Nanobody changes at the surface of a cytidylate kinase

An arginine near the start of a helix was the most distinctive residue of this site, offering both a positive charge and a long flank for packing. It belonged to the target, cytidylate kinase from Bacillota, and the binder was a 115-residue nanobody. All structures and effects below came from computation rather than experiment.

Target sequence: MEKYVITISRQFASLGRSIAQKMSENLEIEFYDRDIVEQTAKRMKQPISIISKEEENLHSKFFRRKYPLGMGAENMQEEIFNVQTNIIRDFANKESCIIVGRCGNSILKGNARVLNIFVYAPYEARLKNCTEVLKMDPKVAKKMIKEVDKARENYRIRFSKDVENDFDGYDIMIDSSRFGVEKTAEILCDIVKSNFL

Starting nanobody: QVQLQESGGGLVQAGGSLRLSCAASGSVFNLRFITWYRQAPGKQREWVATMISPRLKIYASSVEGRFTLSRDNAKNTVYLQMNSLKPEDTAVYYCNLNFEDVDYWGQGTQVTVSS

Co-folded model of the target and the binder:
């Protein structure tokens, strides 16, 4: 079967990860979140060992990879980005998958078998998601929306050479609040099936 | 309501084993972004292991080969199997769930490894 990859970037609280999870279930493919890997790598300041499903068996031969981080604190974010780039390329070579997180679209640019998606929602819908779905205090929610969106944009600008504007690098931009998580995932899966299957 | 509950901590001799559990309650969660941290007295909280997906787990180098993550979807629970325990593994262990970029924490469970 010919492999394909979906990248999903999102605004905070647009529920883009929930959409990715639903797409993963519908398409029967795995998804990976590089933001979680980055957060983990930053906290450990040490090499990451990645264990695949095959490694859970005693005799697995799937990649047991150690991705060393350099010792220079001022370049830690760049080293984490390089580690993540290798991880993403390894997974994209092994199976069809969904990559959630920053710069996934940039890392795999130029590959005709990659579909780059951006999930957004209006501020008021995102605030509502924060309070009603995520059970956040409204003051914390307002602060996180601002800070997380800014951090994601700064990261994209730093690590993507295709930062001409918000529209470059995405094949689809979709408002999750218009359709809800389930319907948004269904729509996106139909596009995937039409384009790759 | 989002709640995480750790269990399975206790006192064990060096070389022994414990299995920690992190049970998540709430209808909207999946278990794919559960992380274990630990904190010994007077030290900074240290990352131990993360379940990114059922197929992809990452471990700190200090615990690789000794600790194994697994999950039971029917029970909405992630397990940390800790084998070949050392006195250095003594700490309060916390589970963390990241759901839509929001962190949820459990209360912690004490693990003590005696010489």

Numbering runs sequentially along each chain, without an antibody scheme. That arginine, Arg17, met the binder's Phe33 in CDR1 and its Asn98, Glu100 and Asp101 in CDR3. Each trial was compared with the working design, the best found up to then.

The first trial changed the binder's Phe33 to Glu, Pro54 to Leu and Asp101 to Glu. Provided these were present, the predicted hold on the target loosened greatly. No reliable binding arrangement emerged. Phe33 had rested against the target's Arg17, Phe31, Asp33 and Ile36, where an acid probably fitted poorly, though the three effects could not be separated.

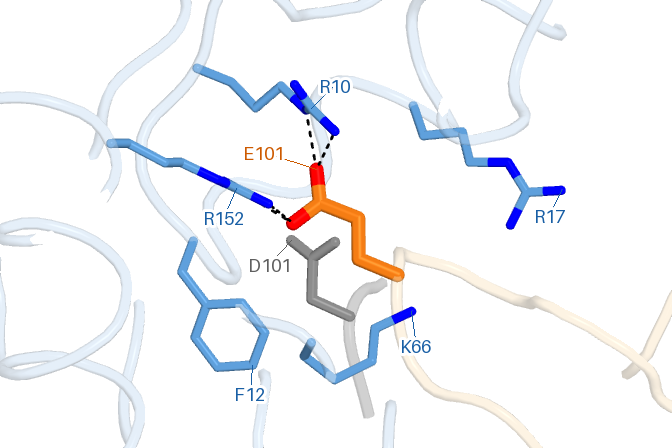
Asp101 to Glu near the target's Arg10, Arg17 and Arg152, with the old side chain gray, the new one orange and target residues blue. Here and below, any dashes link polar atoms that lie close in one sampled model; the text counts only contacts that most of the models share.

The next trial changed Asp101 to Arg alone. Here the change lowered predicted binding sharply. The aspartate had formed salt bridges with the target's Arg10, Arg17 and Arg152. The variant could not be placed with confidence, plausibly because it brought positive charge into an already positive pocket.

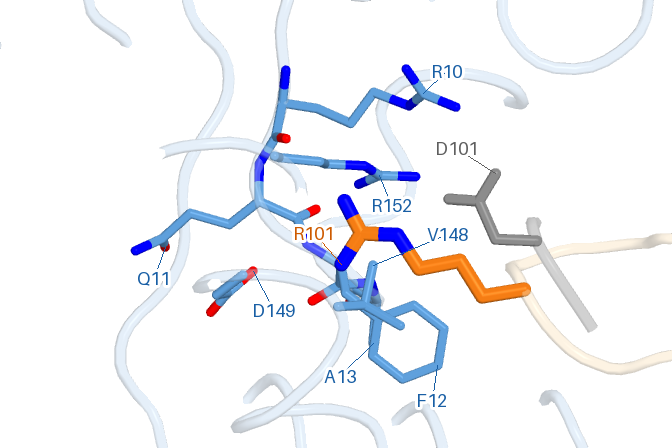
Asp101 to Arg, laid onto the earlier pose, near the target's Arg10, Phe12 and Arg152.

Relative to the working design, Arg55 to Thr, Phe99 to Ile and Tyr104 to Met made the modelled interaction much weaker. Arg55, in CDR2, had paired with the target's Glu95, while Phe99 packed on the target's Leu134 and Tyr104 hydrogen bonded to its backbone. With no dependable model of the complex, the costliest change remained unknown.

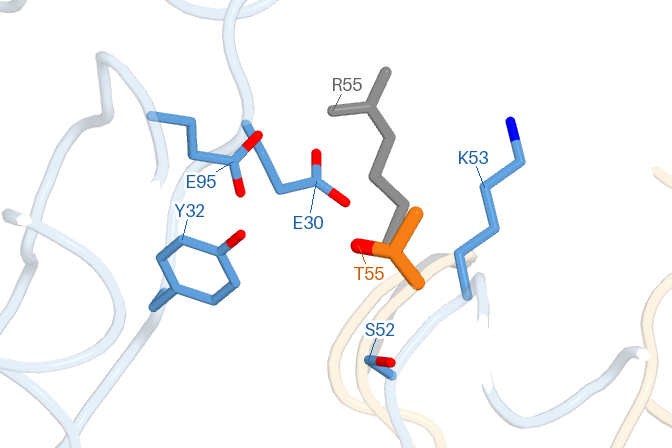
Arg55 to Thr, laid onto the earlier pose, near the target's Glu30 and Glu95.

With Arg32 to Ser in CDR1, the computed hold loosened. The arginine had bonded to the target's Gln21 and Glu30 and lain against its Phe31, whereas serine only grazed Gln21. The binder shifted, and its Asn30 lost contact with Gln21. Serine was probably too small to fill this position.

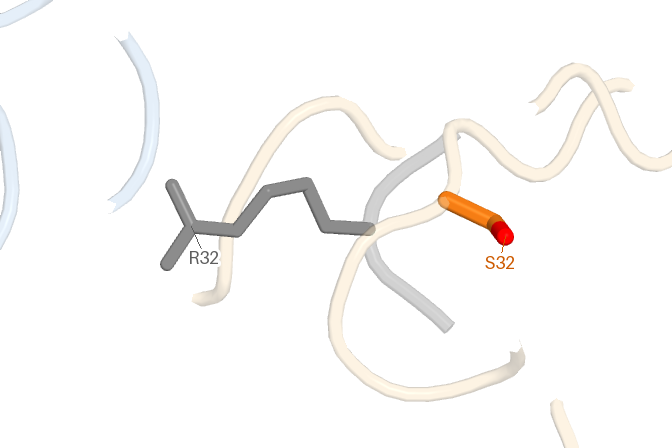
Arg32 to Ser, with the old binder laid onto the new pose and no target residue close enough to draw.

The fifth trial combined Arg32 to His, Thr50 to Lys and Phe99 to Leu, and lowered predicted binding greatly. Histidine lacks the reach of arginine, and a long, charged lysine may have crowded the target's Ile36 and Thr40, which Thr50 had only brushed. No trustworthy structure was available to check either idea.

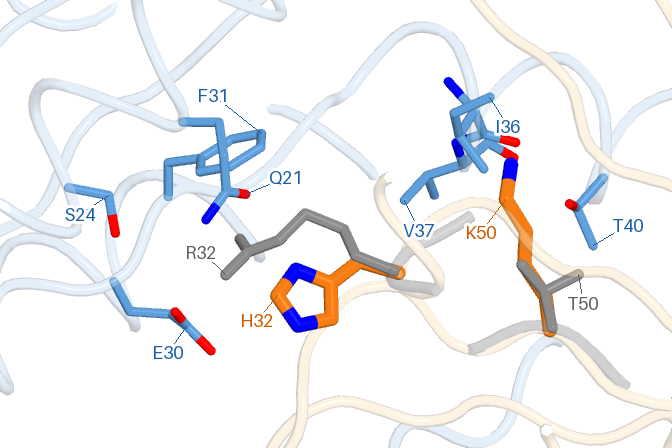
Arg32 to His and Thr50 to Lys, laid onto the earlier pose, near the target's Glu30, Phe31, Ile36 and Thr40.

Phe33 to Thr, Leu56 to Phe and Asp101 to Glu together made the modelled interaction far weaker. The binder again found no convincing placement. Threonine could hardly cover the surface that Phe33 had, but the Asp101 change and the replacement of Leu56, which packed on the target's Tyr32, might also have mattered.

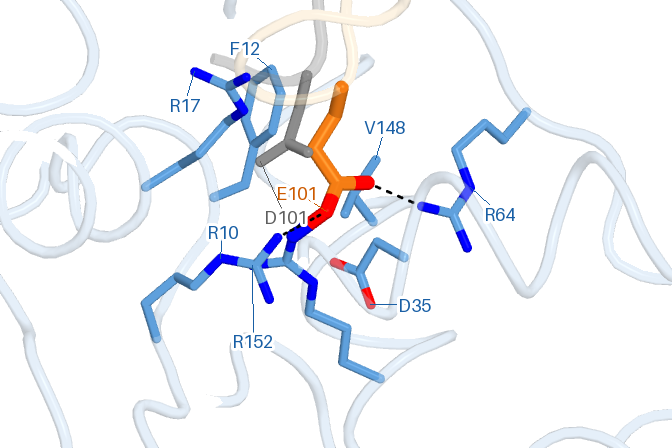
Asp101 to Glu near the target's Arg10, Arg17, Asp35 and Arg152.

Provided Pro54 to Arg, Leu56 to Tyr and Phe99 to His were present, the predicted hold tightened, and this became the working design. Proline had scarcely reached the target's Glu30, but Arg54 formed a salt bridge and a backbone hydrogen bond with it. As the binder shifted, Tyr56 settled on the target's Ser52 and Phe91, while His99 largely gave up the packing on the target's Leu134. The new charge pairing was a plausible benefit, though it was not isolated.

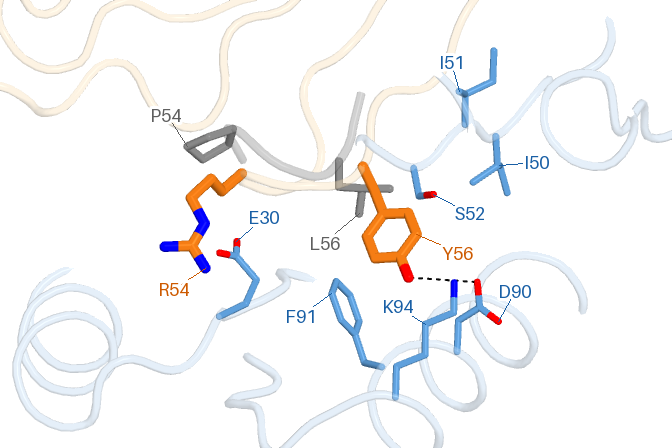
Leu56 to Tyr and Pro54 to Arg near the target's Glu30, Ser52 and Phe91.

In the eighth trial, Val102 to Tyr in CDR3 lowered predicted binding. Valine had nestled against the target's Phe12 and Met136. Tyrosine kept Met136 and reached Met144 but left Phe12, suggesting that a compact side chain suited this greasy patch better.

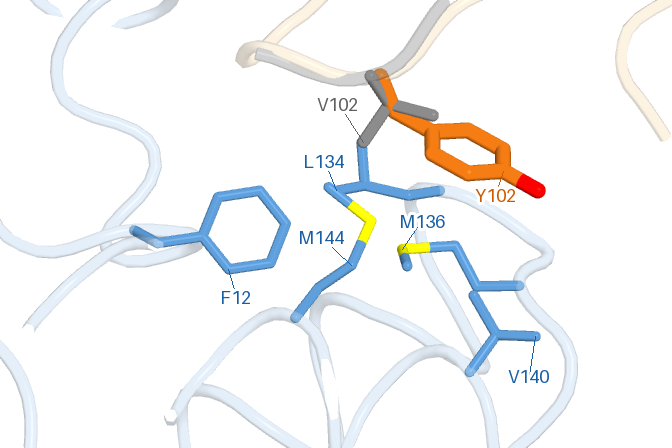
Val102 to Tyr near the target's Phe12, Met136 and Met144.

Relative to the working design, Asp101 to Glu alone made the computed interaction much weaker. Aspartate had bridged the target's Arg10 and Arg17, whereas glutamate bridged Arg10 and Arg152. The charge was unchanged, so the extra methylene probably carried it out of position for Arg17. This may also have contributed in the first and sixth trials.

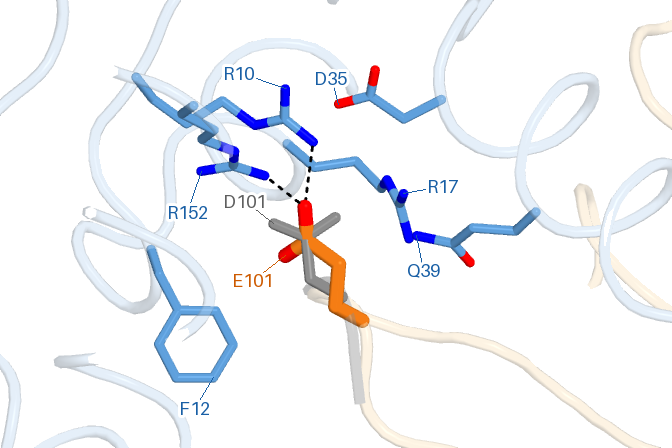
Asp101 to Glu near the target's Arg10, Phe12, Arg17 and Arg152.

With Ile52 to Val, Ser53 to Trp and Ile58 to Leu, all in CDR2, the predicted hold loosened greatly. Ile52 had packed on the target's Tyr32 and Val37, Ser53 on its Glu30, and Ile58 on its Ile48 and Ile50. Tryptophan may have been too bulky, but without a reliable placement this remained a guess.

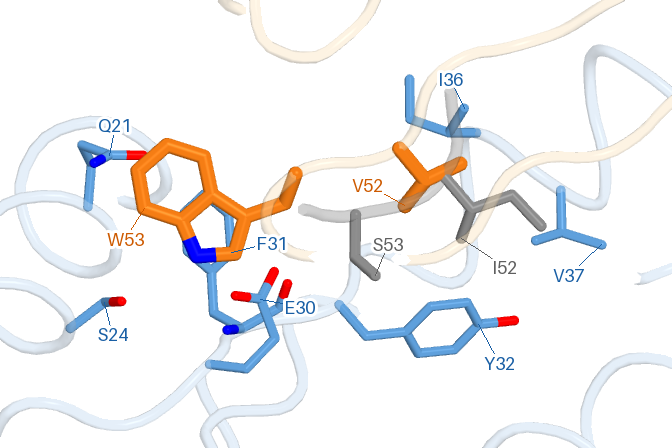
Ser53 to Trp and Ile52 to Val, laid onto the earlier pose, near the target's Glu30, Tyr32 and Val37.

In the next trial, Lys57 to Ala in CDR2 lowered predicted binding. Both residues made a backbone hydrogen bond with the target's Ile51, but only lysine formed a salt bridge with the target's Glu56. Losing that pairing was the likely cost.

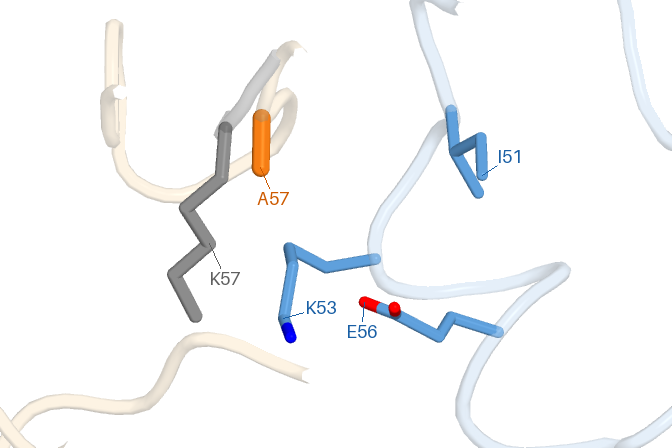
Lys57 to Ala near the target's Ile51, Lys53 and Glu56.

Asn30 to Ser, Arg32 to Leu and Ile58 to Ala made the modelled interaction stronger, and all three were carried forward. Ser30 hydrogen bonded to the target's Gln21, which Asn30 had by then only skimmed. Leu32 gave up arginine's polar bonds but, unlike the earlier serine, kept the packing on the target's Phe31. Ala58 withdrew from the target's Ile48 and Ile50, and the binder shifted, its Arg54 gaining a hydrogen bond to the target's Ser24. No single change could be credited.

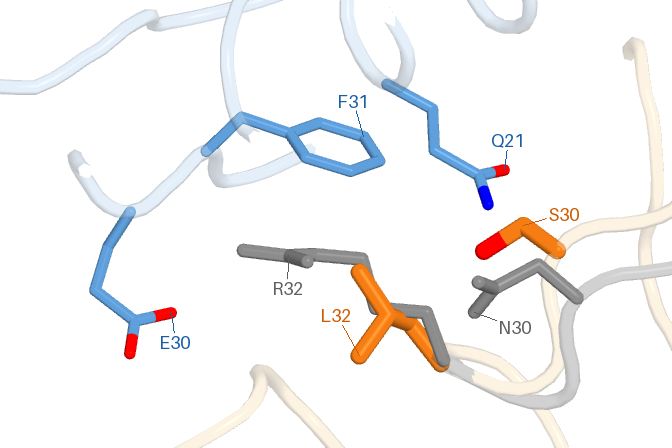
Arg32 to Leu and Asn30 to Ser near the target's Gln21, Glu30 and Phe31.

Provided Leu32 to Tyr, Ser53 to Thr and Tyr104 to Ile were present, the computed hold loosened sharply. The resulting placement was too uncertain to read. The first two added bulk beside the target's Phe31 and Glu30, and the third removed the hydroxyl suited to bonding with the backbone of the target's Leu134. Any of these could have been costly.

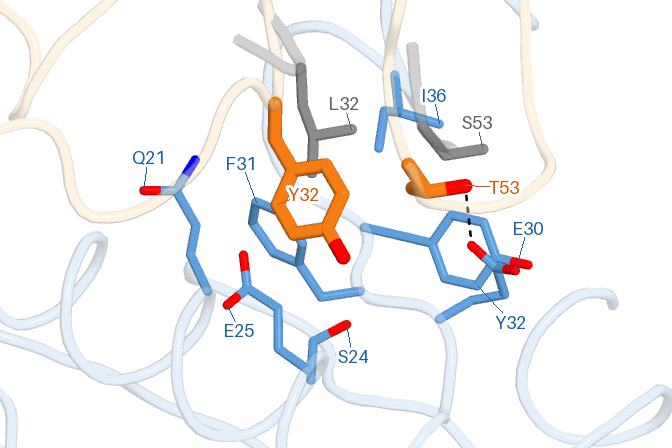
Ser53 to Thr and Leu32 to Tyr near the target's Glu30, Phe31 and Tyr32.

The fourteenth trial returned to Lys57 to Ala. Here it raised predicted binding and joined the working design. In the shifted arrangement, lysine had no stable partner and thus no salt bridge to lose. Ala57 made the backbone hydrogen bond with the target's Ile51, and the binder's Tyr59 regained one with the target's Ser49. The effect of this change apparently depended on what the lysine had been doing.

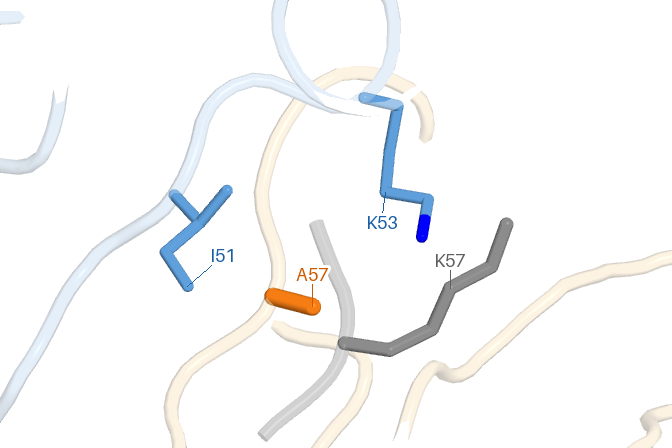
Lys57 to Ala near the target's Ile51 and Lys53.

Relative to the working design, Phe33 to Val, Ile52 to Met and Arg54 to Lys made the predicted interaction far weaker. Ile52 had packed on the target's Ile50 and Phe91, and Arg54 had engaged its Ser24, Glu25 and Glu30. Lysine offers fewer hydrogen bonding directions than arginine, and valine less surface than phenylalanine, but no credible complex emerged to show which change mattered.

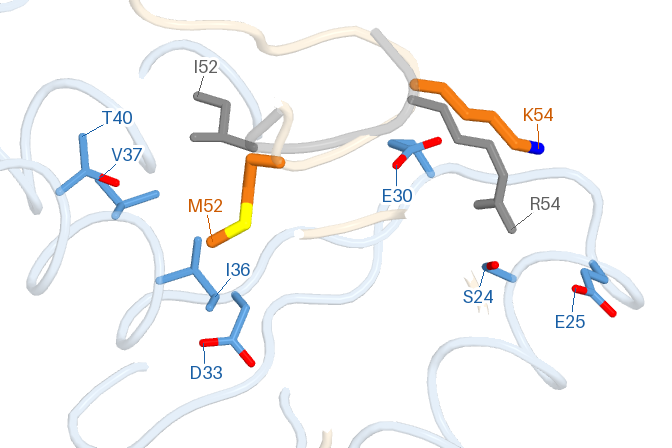
Arg54 to Lys and Ile52 to Met, laid onto the earlier pose, near the target's Ser24, Glu25, Glu30 and Val37.

With Tyr56 to Leu, the predicted hold stayed about the same, and tyrosine was retained. Leucine covered the same target residues, Tyr32, Ile50, Ser52 and Phe91, but lacked the hydrogen bond to the target's Lys94. Packing therefore seemed to matter more here than the hydroxyl.

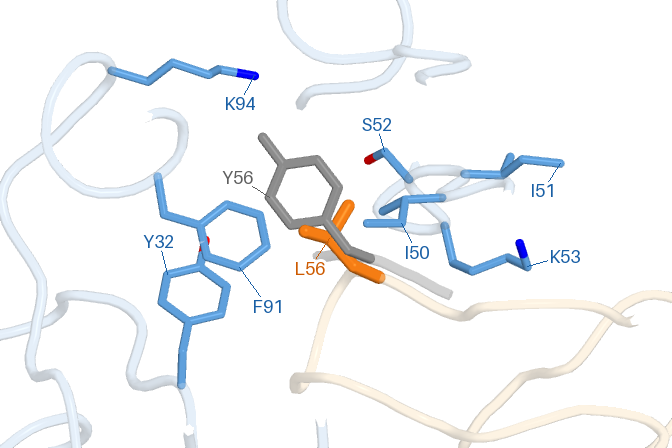
Tyr56 to Leu near the target's Tyr32, Ile50, Phe91 and Lys94.

In the seventeenth trial, Phe33 to Tyr, Arg54 to Tyr and Arg55 to Leu lowered predicted binding greatly. Tyr33 bonded to the backbone of the target's Asp33 but left its Arg17 and Phe31. Tyr54 and Leu55 found new packing, yet the salt bridges to the target's Glu25, Glu30 and Glu95 disappeared. Lost charge pairing and displaced aromatic packing were both plausible causes.

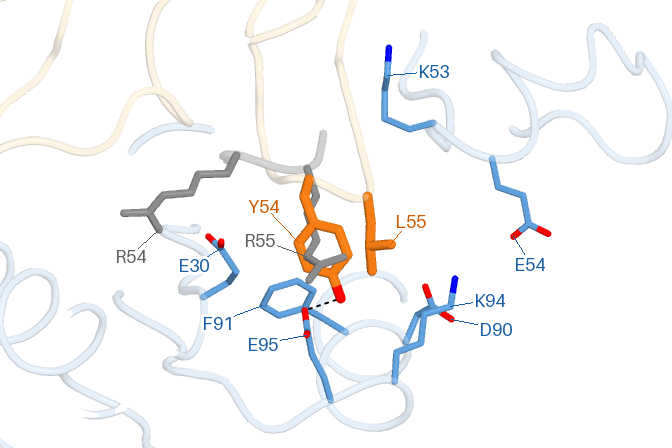
Arg54 to Tyr and Arg55 to Leu near the target's Glu30, Phe91, Lys94 and Glu95.

The best design overall came from the fourteenth trial. It carried Ser30, Leu32, Arg54, Tyr56, Ala57, Ala58 and His99, had a confidently modelled interface, and was predicted to bind far better than the starting nanobody.

Final sequence: QVQLQESGGGLVQAGGSLRLSCAASGSVFSLLFITWYRQAPGKQREWVATMISRRYAAYASSVEGRFTLSRDNAKNTVYLQMNSLKPEDTAVYYCNLNHEDVDYWGQGTQVTVSS

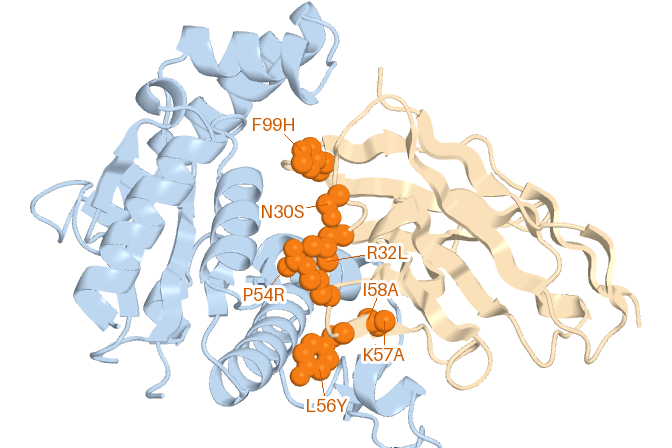
The whole final complex, with the target pale blue, the binder pale orange and side chains that differ from the start as orange spheres.

The predictions favored a binder that matched two oppositely charged regions of this target. The basic pocket of Arg10 and Arg17 preferred aspartate at binder position 101, with a compact valine at 102 against the target's Phe12. The acidic patch of Glu25, Glu30 and Glu95 was served by the binder's Arg54 and Arg55, although these were only varied in combinations. Nonpolar contact came from the binder's Leu32 and Phe33 on the target's Phe31, and from tyrosine or leucine at 56 on the target's Phe91. The binder's backbone at 57 and 59 paired with the target strand bearing Ser49 and Ile51, and alanine at 57 was favored once lysine had no partner.

The predictions argued against lengthening the acid or reversing its charge at binder position 101, placing tyrosine at 102, or shrinking 32 to serine. Every combination that replaced the binder's Phe33 also fared much worse, so keeping that ring was the cautious choice.